# Changing a minibinder against a bacterial DUF3592 protein

The target was a DUF3592 domain-containing protein from bacteria.

Target sequence: MRLKNYIIIAVLIYGGVAGVRLGTPYIRNKIFSHEMGIQAHLMNYGTVIRARNRLLDSARGYKVPVNGDNLVVVKDEERGLIRVEAKYSMTVTVPFGLYSYTWYFHPVVLEKIPPKPQRSF

Starting binder sequence: FFIIIIKYYEKYKKKYYELFNLIYYLFSRINGDDDDDDDAAERNQRLMDEIRRLMQQLEQMREILKFMLSII

Here is the predicted structure of the unmutated complex.
């Protein structure tokens, strides 16, 4: 069948491409948020500076718009907490510019620092 | 293809947990007074080699993950 088959194929291709473009920021944020958890745990065995630098390198490689201005990496030994936090957004546009969507992400990871023995004073 | 990327990332994460377990085990042995015999020194060297190998594997997997995310 003639023209009708071309229209159906075009709609399926467009929907597939649009779906991939709209869903990509979600996947990138999910992977980066999990990496934030890995680096938070690694801070128990390493330095804050190393963890921060690896997260910035990962953001660049994963195409997540995270830099030194919107990434918080803190090891608070007094409170016994490690905090890794990022706040950013990603805008995606479907083909031909018919629709644009902006994803807002605020991943936060809190990791406990194991308590060391303390004497009662 | 999102499924493939997610499965690869889960494999990457699992390798990190393997690394954490080995590092923890090595620190436990070092803190457990490891100055008593030659078998401890050989075991610790084998652990260090395995940790180094896992770190190299993790860096390779990280580069592949970056590539996968760059093409989408």

All structures and binding outcomes described here were computed, not measured.

## Candidate 1: Y12S

The change Y12S removed a ring from the binder's first helix, where Y12 only grazed target E35 and Y62. The candidate ranked lower than the starting design, which remained the running best. It could not be placed reliably on the target, so its contacts were unknown. The tyrosine's bulk may have mattered more than its light contacts suggested.

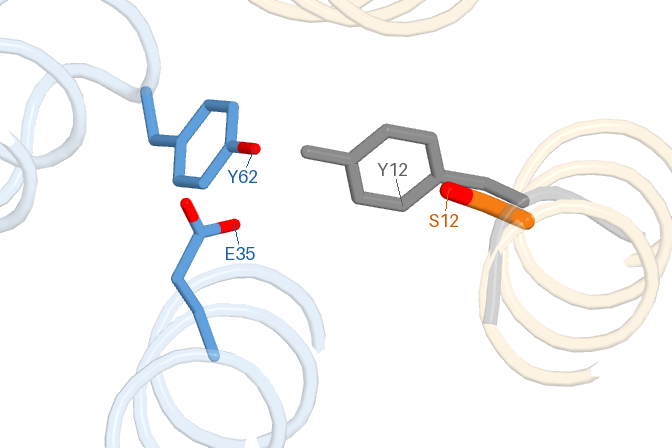
Y12S overlaid on the earlier pose, with the old side chain gray, the new one orange, and target E35 and Y62 blue. Each close-up shows one of several predicted models, with close polar atoms joined by dashes; the text counts only contacts that most of the models share.

## Candidate 2: F20R/R62N

F20R/R62N altered both binder helices. In the first, F20 packed against target H41 and L42. In the second, R62 formed a salt bridge with target D57 and hydrogen bonds to S58 and the backbone of R54, whose positive charge lay close to its own.

Predicted binding was weaker, and the pair was dropped. No dependable binding mode emerged. The loss of aromatic packing, of the polar network, or of both could have been responsible.

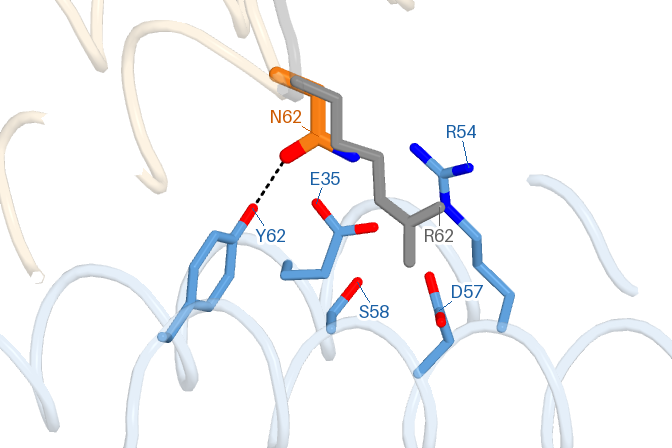
R62N with target E35, R54, D57, S58 and Y62.

## Candidate 3: Y9Q

Binder Y9, in the first helix, rested against target I31 and H34, and Y9Q exchanged its ring for a flexible amide. The calculation disfavored this change. The binder's position became uncertain, perhaps because glutamine lacked the broad, rigid face that a ring offers to such neighbors.

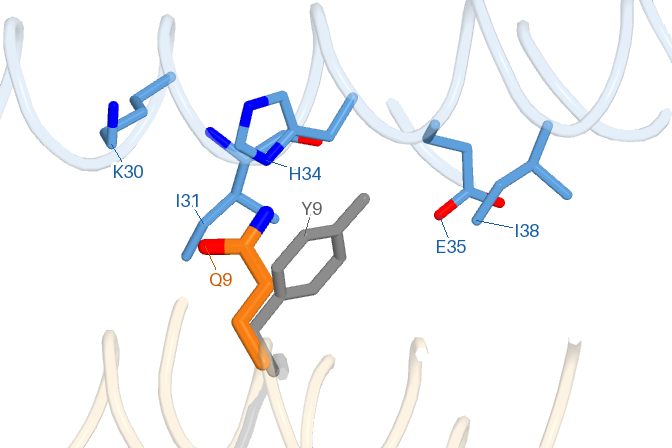
Y9Q overlaid on the earlier pose, near target I31, H34 and I38.

## Candidate 4: E10P

E10P put proline into the first helix in place of a glutamate that had no consistent contact with the target. By the score, the candidate was inferior to the running best, and it gave no well-defined complex. Proline lacks the amide hydrogen needed for helical hydrogen bonding, so it probably disturbed the helix right beside binder Y9.

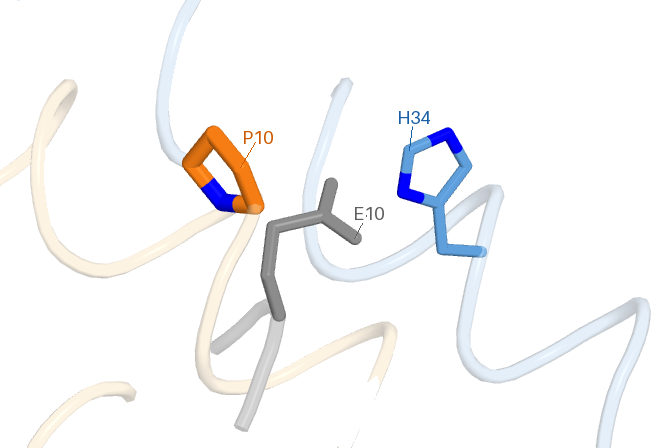
E10P overlaid on the earlier pose, with target H34.

## Candidate 5: K66I

In the second helix, K66I replaced a lysine that paired with target D57 and lay against G61 and Y62. This candidate ranked lower, and its placement was unresolved. Lysine offers both a hydrocarbon stem for packing and a terminal charge. Isoleucine kept the hydrophobic character but could not form the salt bridge, a plausible source of the loss.

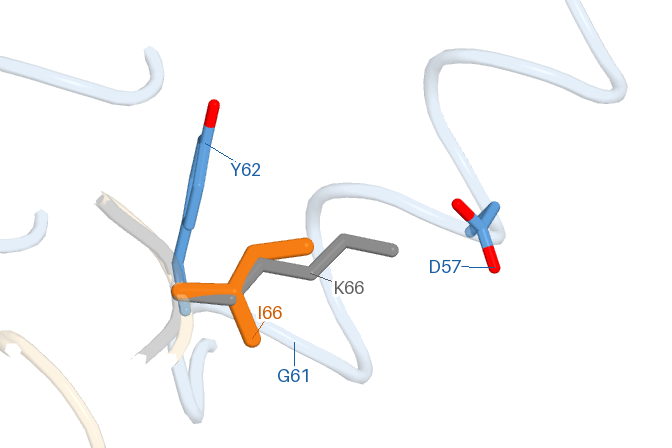
K66I overlaid on the earlier pose, beside target D57, G61 and Y62.

## Candidate 6: Y9I

Y9I set a branched aliphatic side chain where the binder's tyrosine met target I31 and H34. Predicted binding weakened, leaving the starting design as the running best. No reliable arrangement of the two chains was found. Since neither glutamine nor isoleucine could stand in for tyrosine, ring shape seemed to matter more here than hydrophobicity alone.

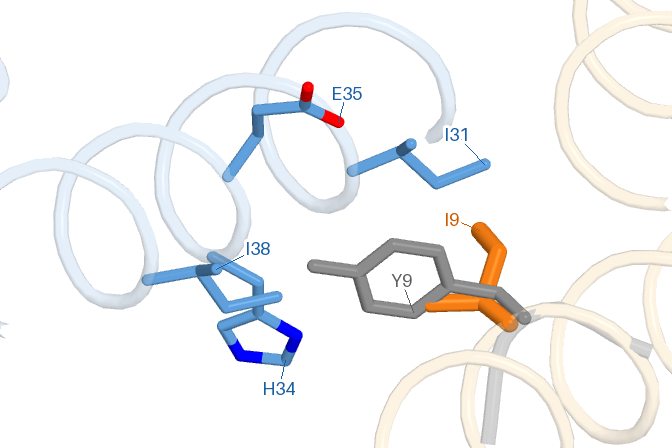
Y9I overlaid on the earlier pose, among target I31, H34, E35 and I38.

## Candidate 7: Y24D

Farther along the first helix, Y24D put a short acidic residue in place of a tyrosine with no lasting target contact. The calculation favored the change, and the candidate became the running best. Binder D24 formed a hydrogen bond with target Y45. A carboxylate is a good acceptor for a tyrosine hydroxyl, so the gain likely came from bringing an idle position into the interface.

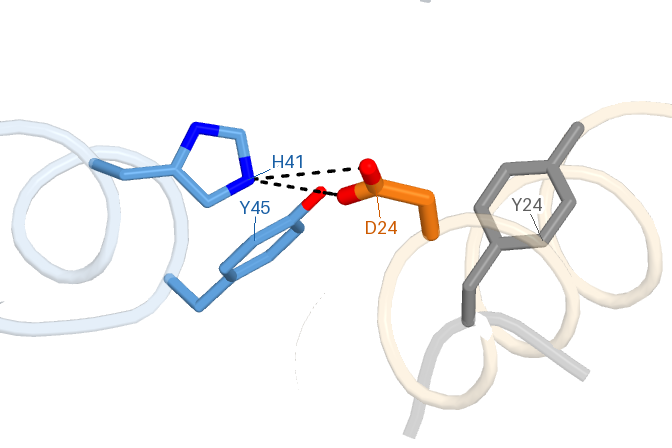
Y24D with target H41 and Y45.

## Candidate 8: Y9H

Y9H introduced a smaller ring at binder position 9, where tyrosine in the running best packed against target I31 and H34 and also hydrogen-bonded to H34. The candidate ranked higher, and H9 was carried forward with D24.

Histidine kept both packing contacts without the hydrogen bond. Unlike glutamine and isoleucine, it preserved a flat aromatic face, and its compact ring may have fitted more easily than tyrosine's.

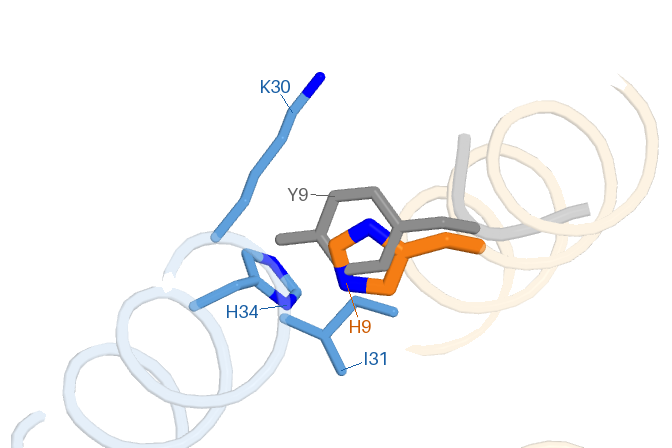
Y9H beside target K30, I31 and H34.

## Candidate 9: F1S/F2L

F1S/F2L replaced two phenylalanines at the binder's amino terminus. F1, outside the helix, had no persistent target partner, while F2, in the first helix, covered target V20, G23, T24 and I27. Predicted binding was stronger, and both changes joined the running best.

S1 likewise made no regular contact, and L2 lay against target V20, G23 and I27. Elsewhere, binder D24 gained a hydrogen bond to target H41, and binder R62 lost its bond to the backbone of target R54. Leucine may have suited the small nonpolar patch, or serine the free terminus, but their contributions could not be separated.

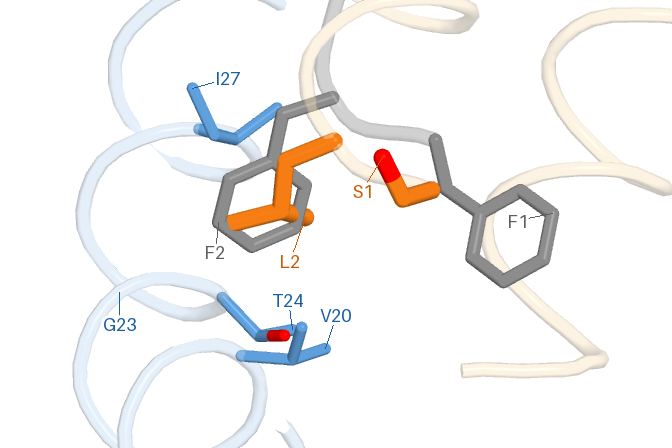
F1S/F2L with target V20, G23, T24 and I27.

## Candidate 10: K66F

K66F substituted an aromatic ring for the binder lysine that bridged to target D57 and packed against G61 and Y62. The calculation strongly disfavored it, and K66 stayed. The complex could not be modelled with confidence. As with isoleucine, a nonpolar side chain apparently could not make up for the missing charge pair.

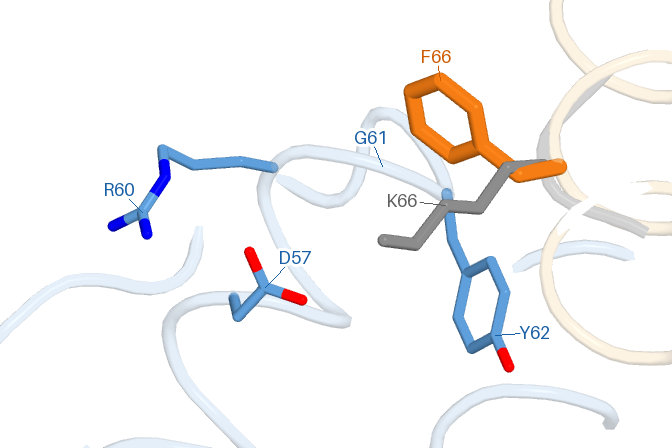
K66F overlaid on the earlier pose, near target D57, R60, G61 and Y62.

## Candidate 11: Y16V

Midway along the first helix, binder Y16 leaned on target I38, and Y16V made that side chain much smaller. The candidate was superior by the score and became the running best.

V16 touched both H34 and I38 of the target, and binder Y12 gained packing against the same pair. Removing one bulky ring may have let the helix settle more snugly. The gain came even though binder K13 now approached the like charge of target K30, and a backbone hydrogen bond between binder S70 and target K63 disappeared.

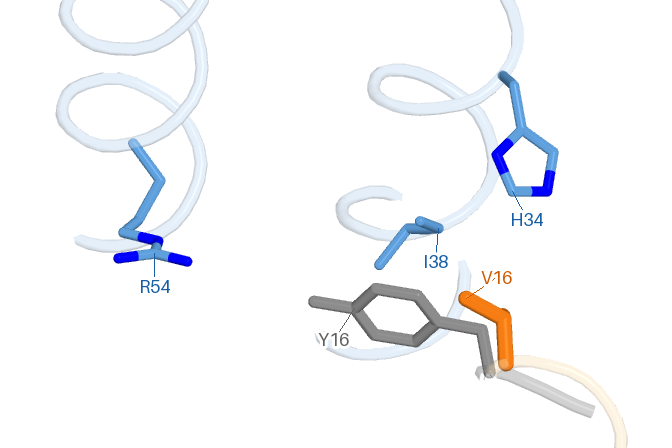
Y16V with target H34, I38 and R54.

## Candidate 12: K66F

K66F was next made in the design carrying V16, where binder K66 still paired with target D57 and rested on G61 and Y62. The candidate ranked far lower and had no trustworthy bound structure. The repacked first helix had seemingly done nothing to relieve the need for lysine in the second.

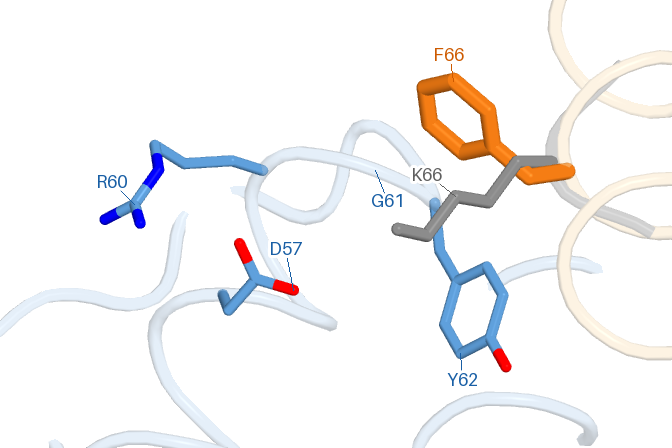
K66F overlaid on the earlier pose, with target D57, R60, G61 and Y62.

## Candidate 13: L69Q

L69Q made a second-helix leucine polar. Binder L69 nestled among target R28, I31 and Y62 and shared a backbone hydrogen bond with R28. Predicted binding was far weaker, so leucine was retained. The new contacts could not be established, but burying an amide against largely nonpolar surfaces would probably have cost hydration without restoring the packing.

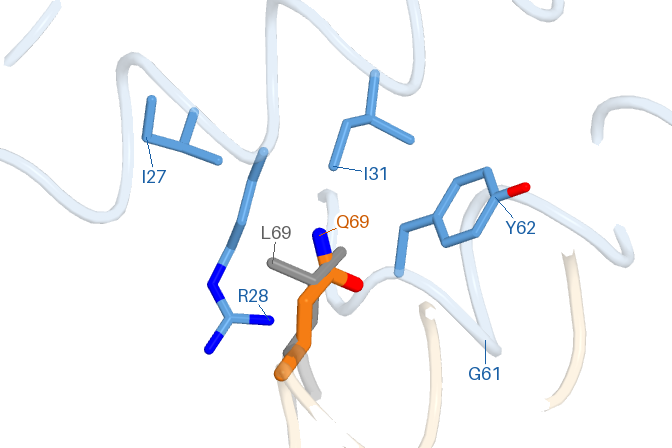
L69Q overlaid on the earlier pose, among target R28, I31 and Y62.

## Candidate 14: F27H

Near the end of the first helix, F27H exchanged the ring lying against target Y45 for a more polar one. The candidate ranked about level with the running best, which kept F27.

H27 still packed against target Y45. Binder S70 regained its backbone hydrogen bond with target K63, while binder R62 lost its packing against target S58. Either ring appeared adequate at this edge of the interface.

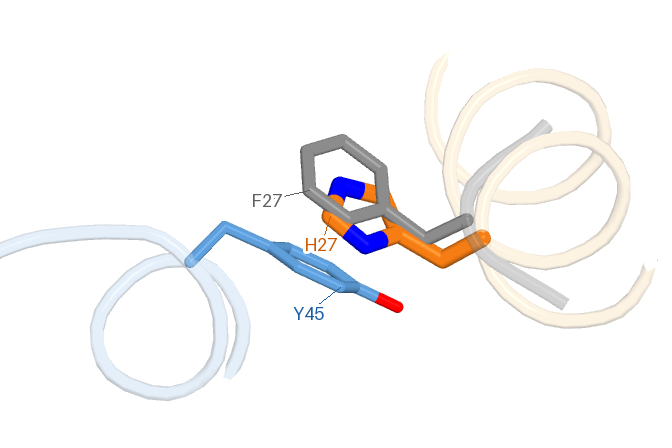
F27H beside target Y45.

## Candidate 15: I72Q

I72Q placed an amide at the binder's carboxyl terminus, where isoleucine sat against target T24 just beyond the second helix. By the score it was greatly inferior, and it was discarded. The binder adopted no clear position on the target. The terminal isoleucine may have acted as a hydrophobic anchor, although so small a contact hardly explained the size of the loss.

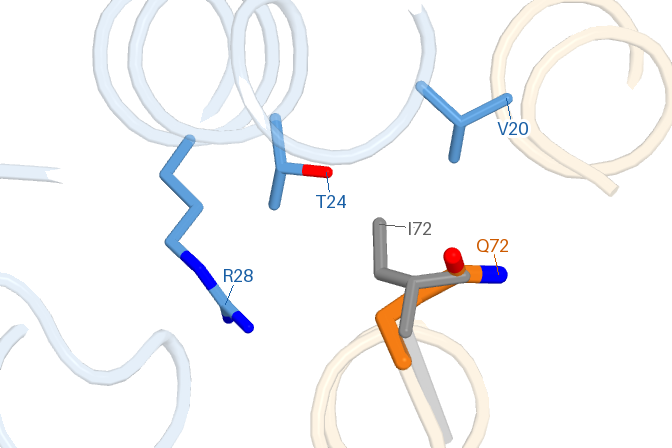
I72Q with target V20, T24 and R28.

## Candidate 16: S70A

S70A removed the hydroxyl from a second-helix serine that only brushed target K63. The calculation disfavored this change by a wide margin, and S70 remained.

A70 touched target K63 just as lightly, but the binder shifted. Its first helix lost the hydrogen bond from Y12 to target E35 and the packing of V16 against target H34, while binder K13 moved away from target K30. These distant rearrangements may have accounted for the result, though the local contacts did not reveal why they arose.

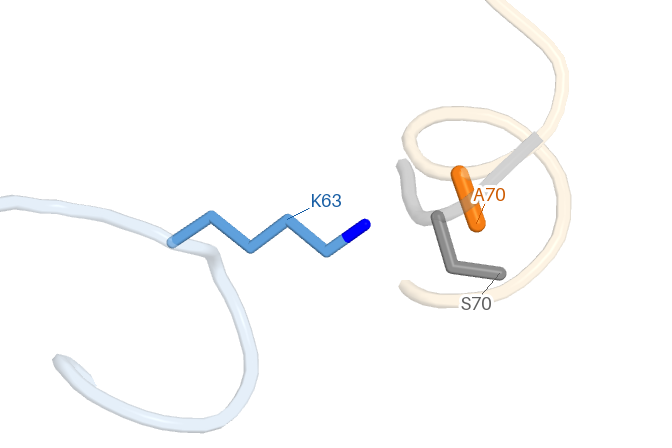
S70A beside target K63.

## Candidate 17: H9Y

H9Y restored the original tyrosine where binder H9 lay against target I31 and H34. The reversion ranked far below the running best and yielded no convincing complex. Tyrosine had been accommodated earlier, so the intervening changes, perhaps through the repacking around target H34, may have left less room for the larger ring.

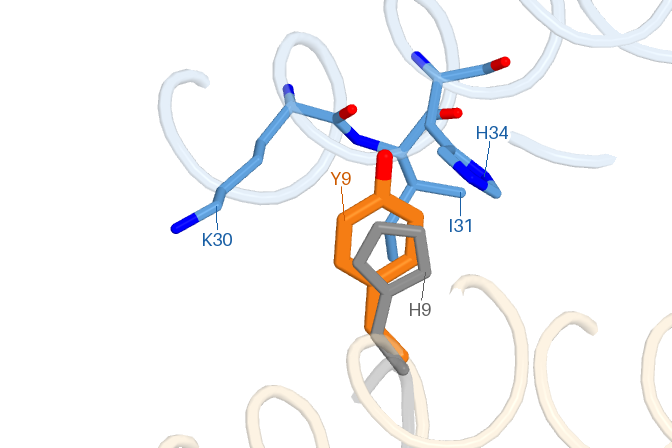
H9Y overlaid on the earlier pose, near target K30, I31 and H34.

## Candidate 18: I5E/L65R

I5E/L65R introduced a charge into each binder helix. I5 made only glancing contact with target I27 and I31, as did L65 with target I31 and Y62. Predicted binding became much weaker, and neither change was kept. No settled binding geometry emerged. Charges may have been poorly tolerated beside this nonpolar surface, or may have disturbed the binder's own fold, and neither change could be blamed individually.

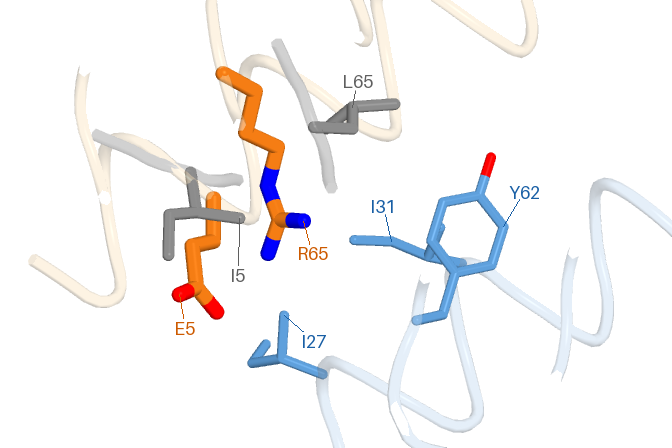
I5E/L65R overlaid on the earlier pose, with target I27, I31 and Y62.

## The resulting design and the target's preferences

The overall best was candidate 11, which carried F1S/F2L/Y9H/Y16V/Y24D. It ranked far higher than the starting design, and its interface was predicted with confidence.

Final binder sequence: SLIIIIKYHEKYKKKVYELFNLIDYLFSRINGDDDDDDDAAERNQRLMDEIRRLMQQLEQMREILKFMLSII

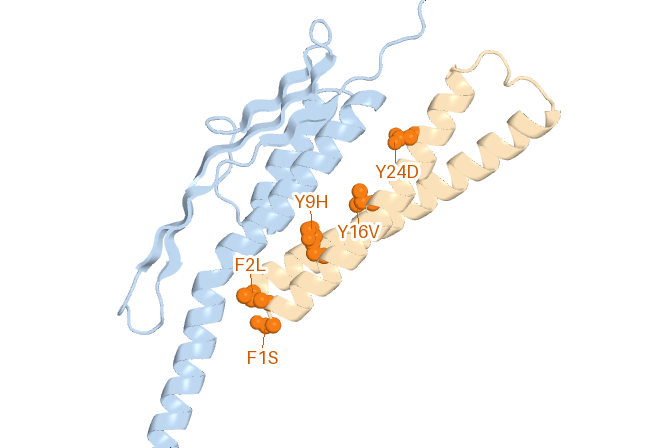
The whole final complex, with the target pale blue, the binder pale orange, and side chains that differ from the start as orange spheres.

The predictions favored nonpolar side chains over the target surface running from V20 to I31. Binder L2, I6 and I72 covered this stretch, and L69 packed where target R28 and I31 met Y62. Around target H34 and I38, the preferred combination was a compact aromatic ring at binder position 9, a small hydrophobic residue at 16, and a tyrosine at 12 that also hydrogen-bonded to target E35. Farther along, binder F20 packed against target I38, H41 and L42, and D24 supplied hydrogen bonds to target H41 and Y45. Binder I23 and a ring at 27, either phenylalanine or histidine, also met target Y45.

On the second helix, the favored designs matched the target's charges. Binder E59 paired with target R54, binder R62 with target E35 and D57, and binder K66 with target D57. The evidence was clearest for K66, which combined a salt bridge with packing against target G61 and Y62.

The predictions argued against hydrophobic replacements for binder K66, glutamine at 69 or 72, loss of the rings at 9 or 12, a return to tyrosine at 9, proline within the first helix, and alanine at 70. F20R/R62N and I5E/L65R were disfavored as pairs. Sparse contact was a poor guide to which binder residues could be replaced: the calculation favored changing Y24, yet preferred to keep Y12 and S70.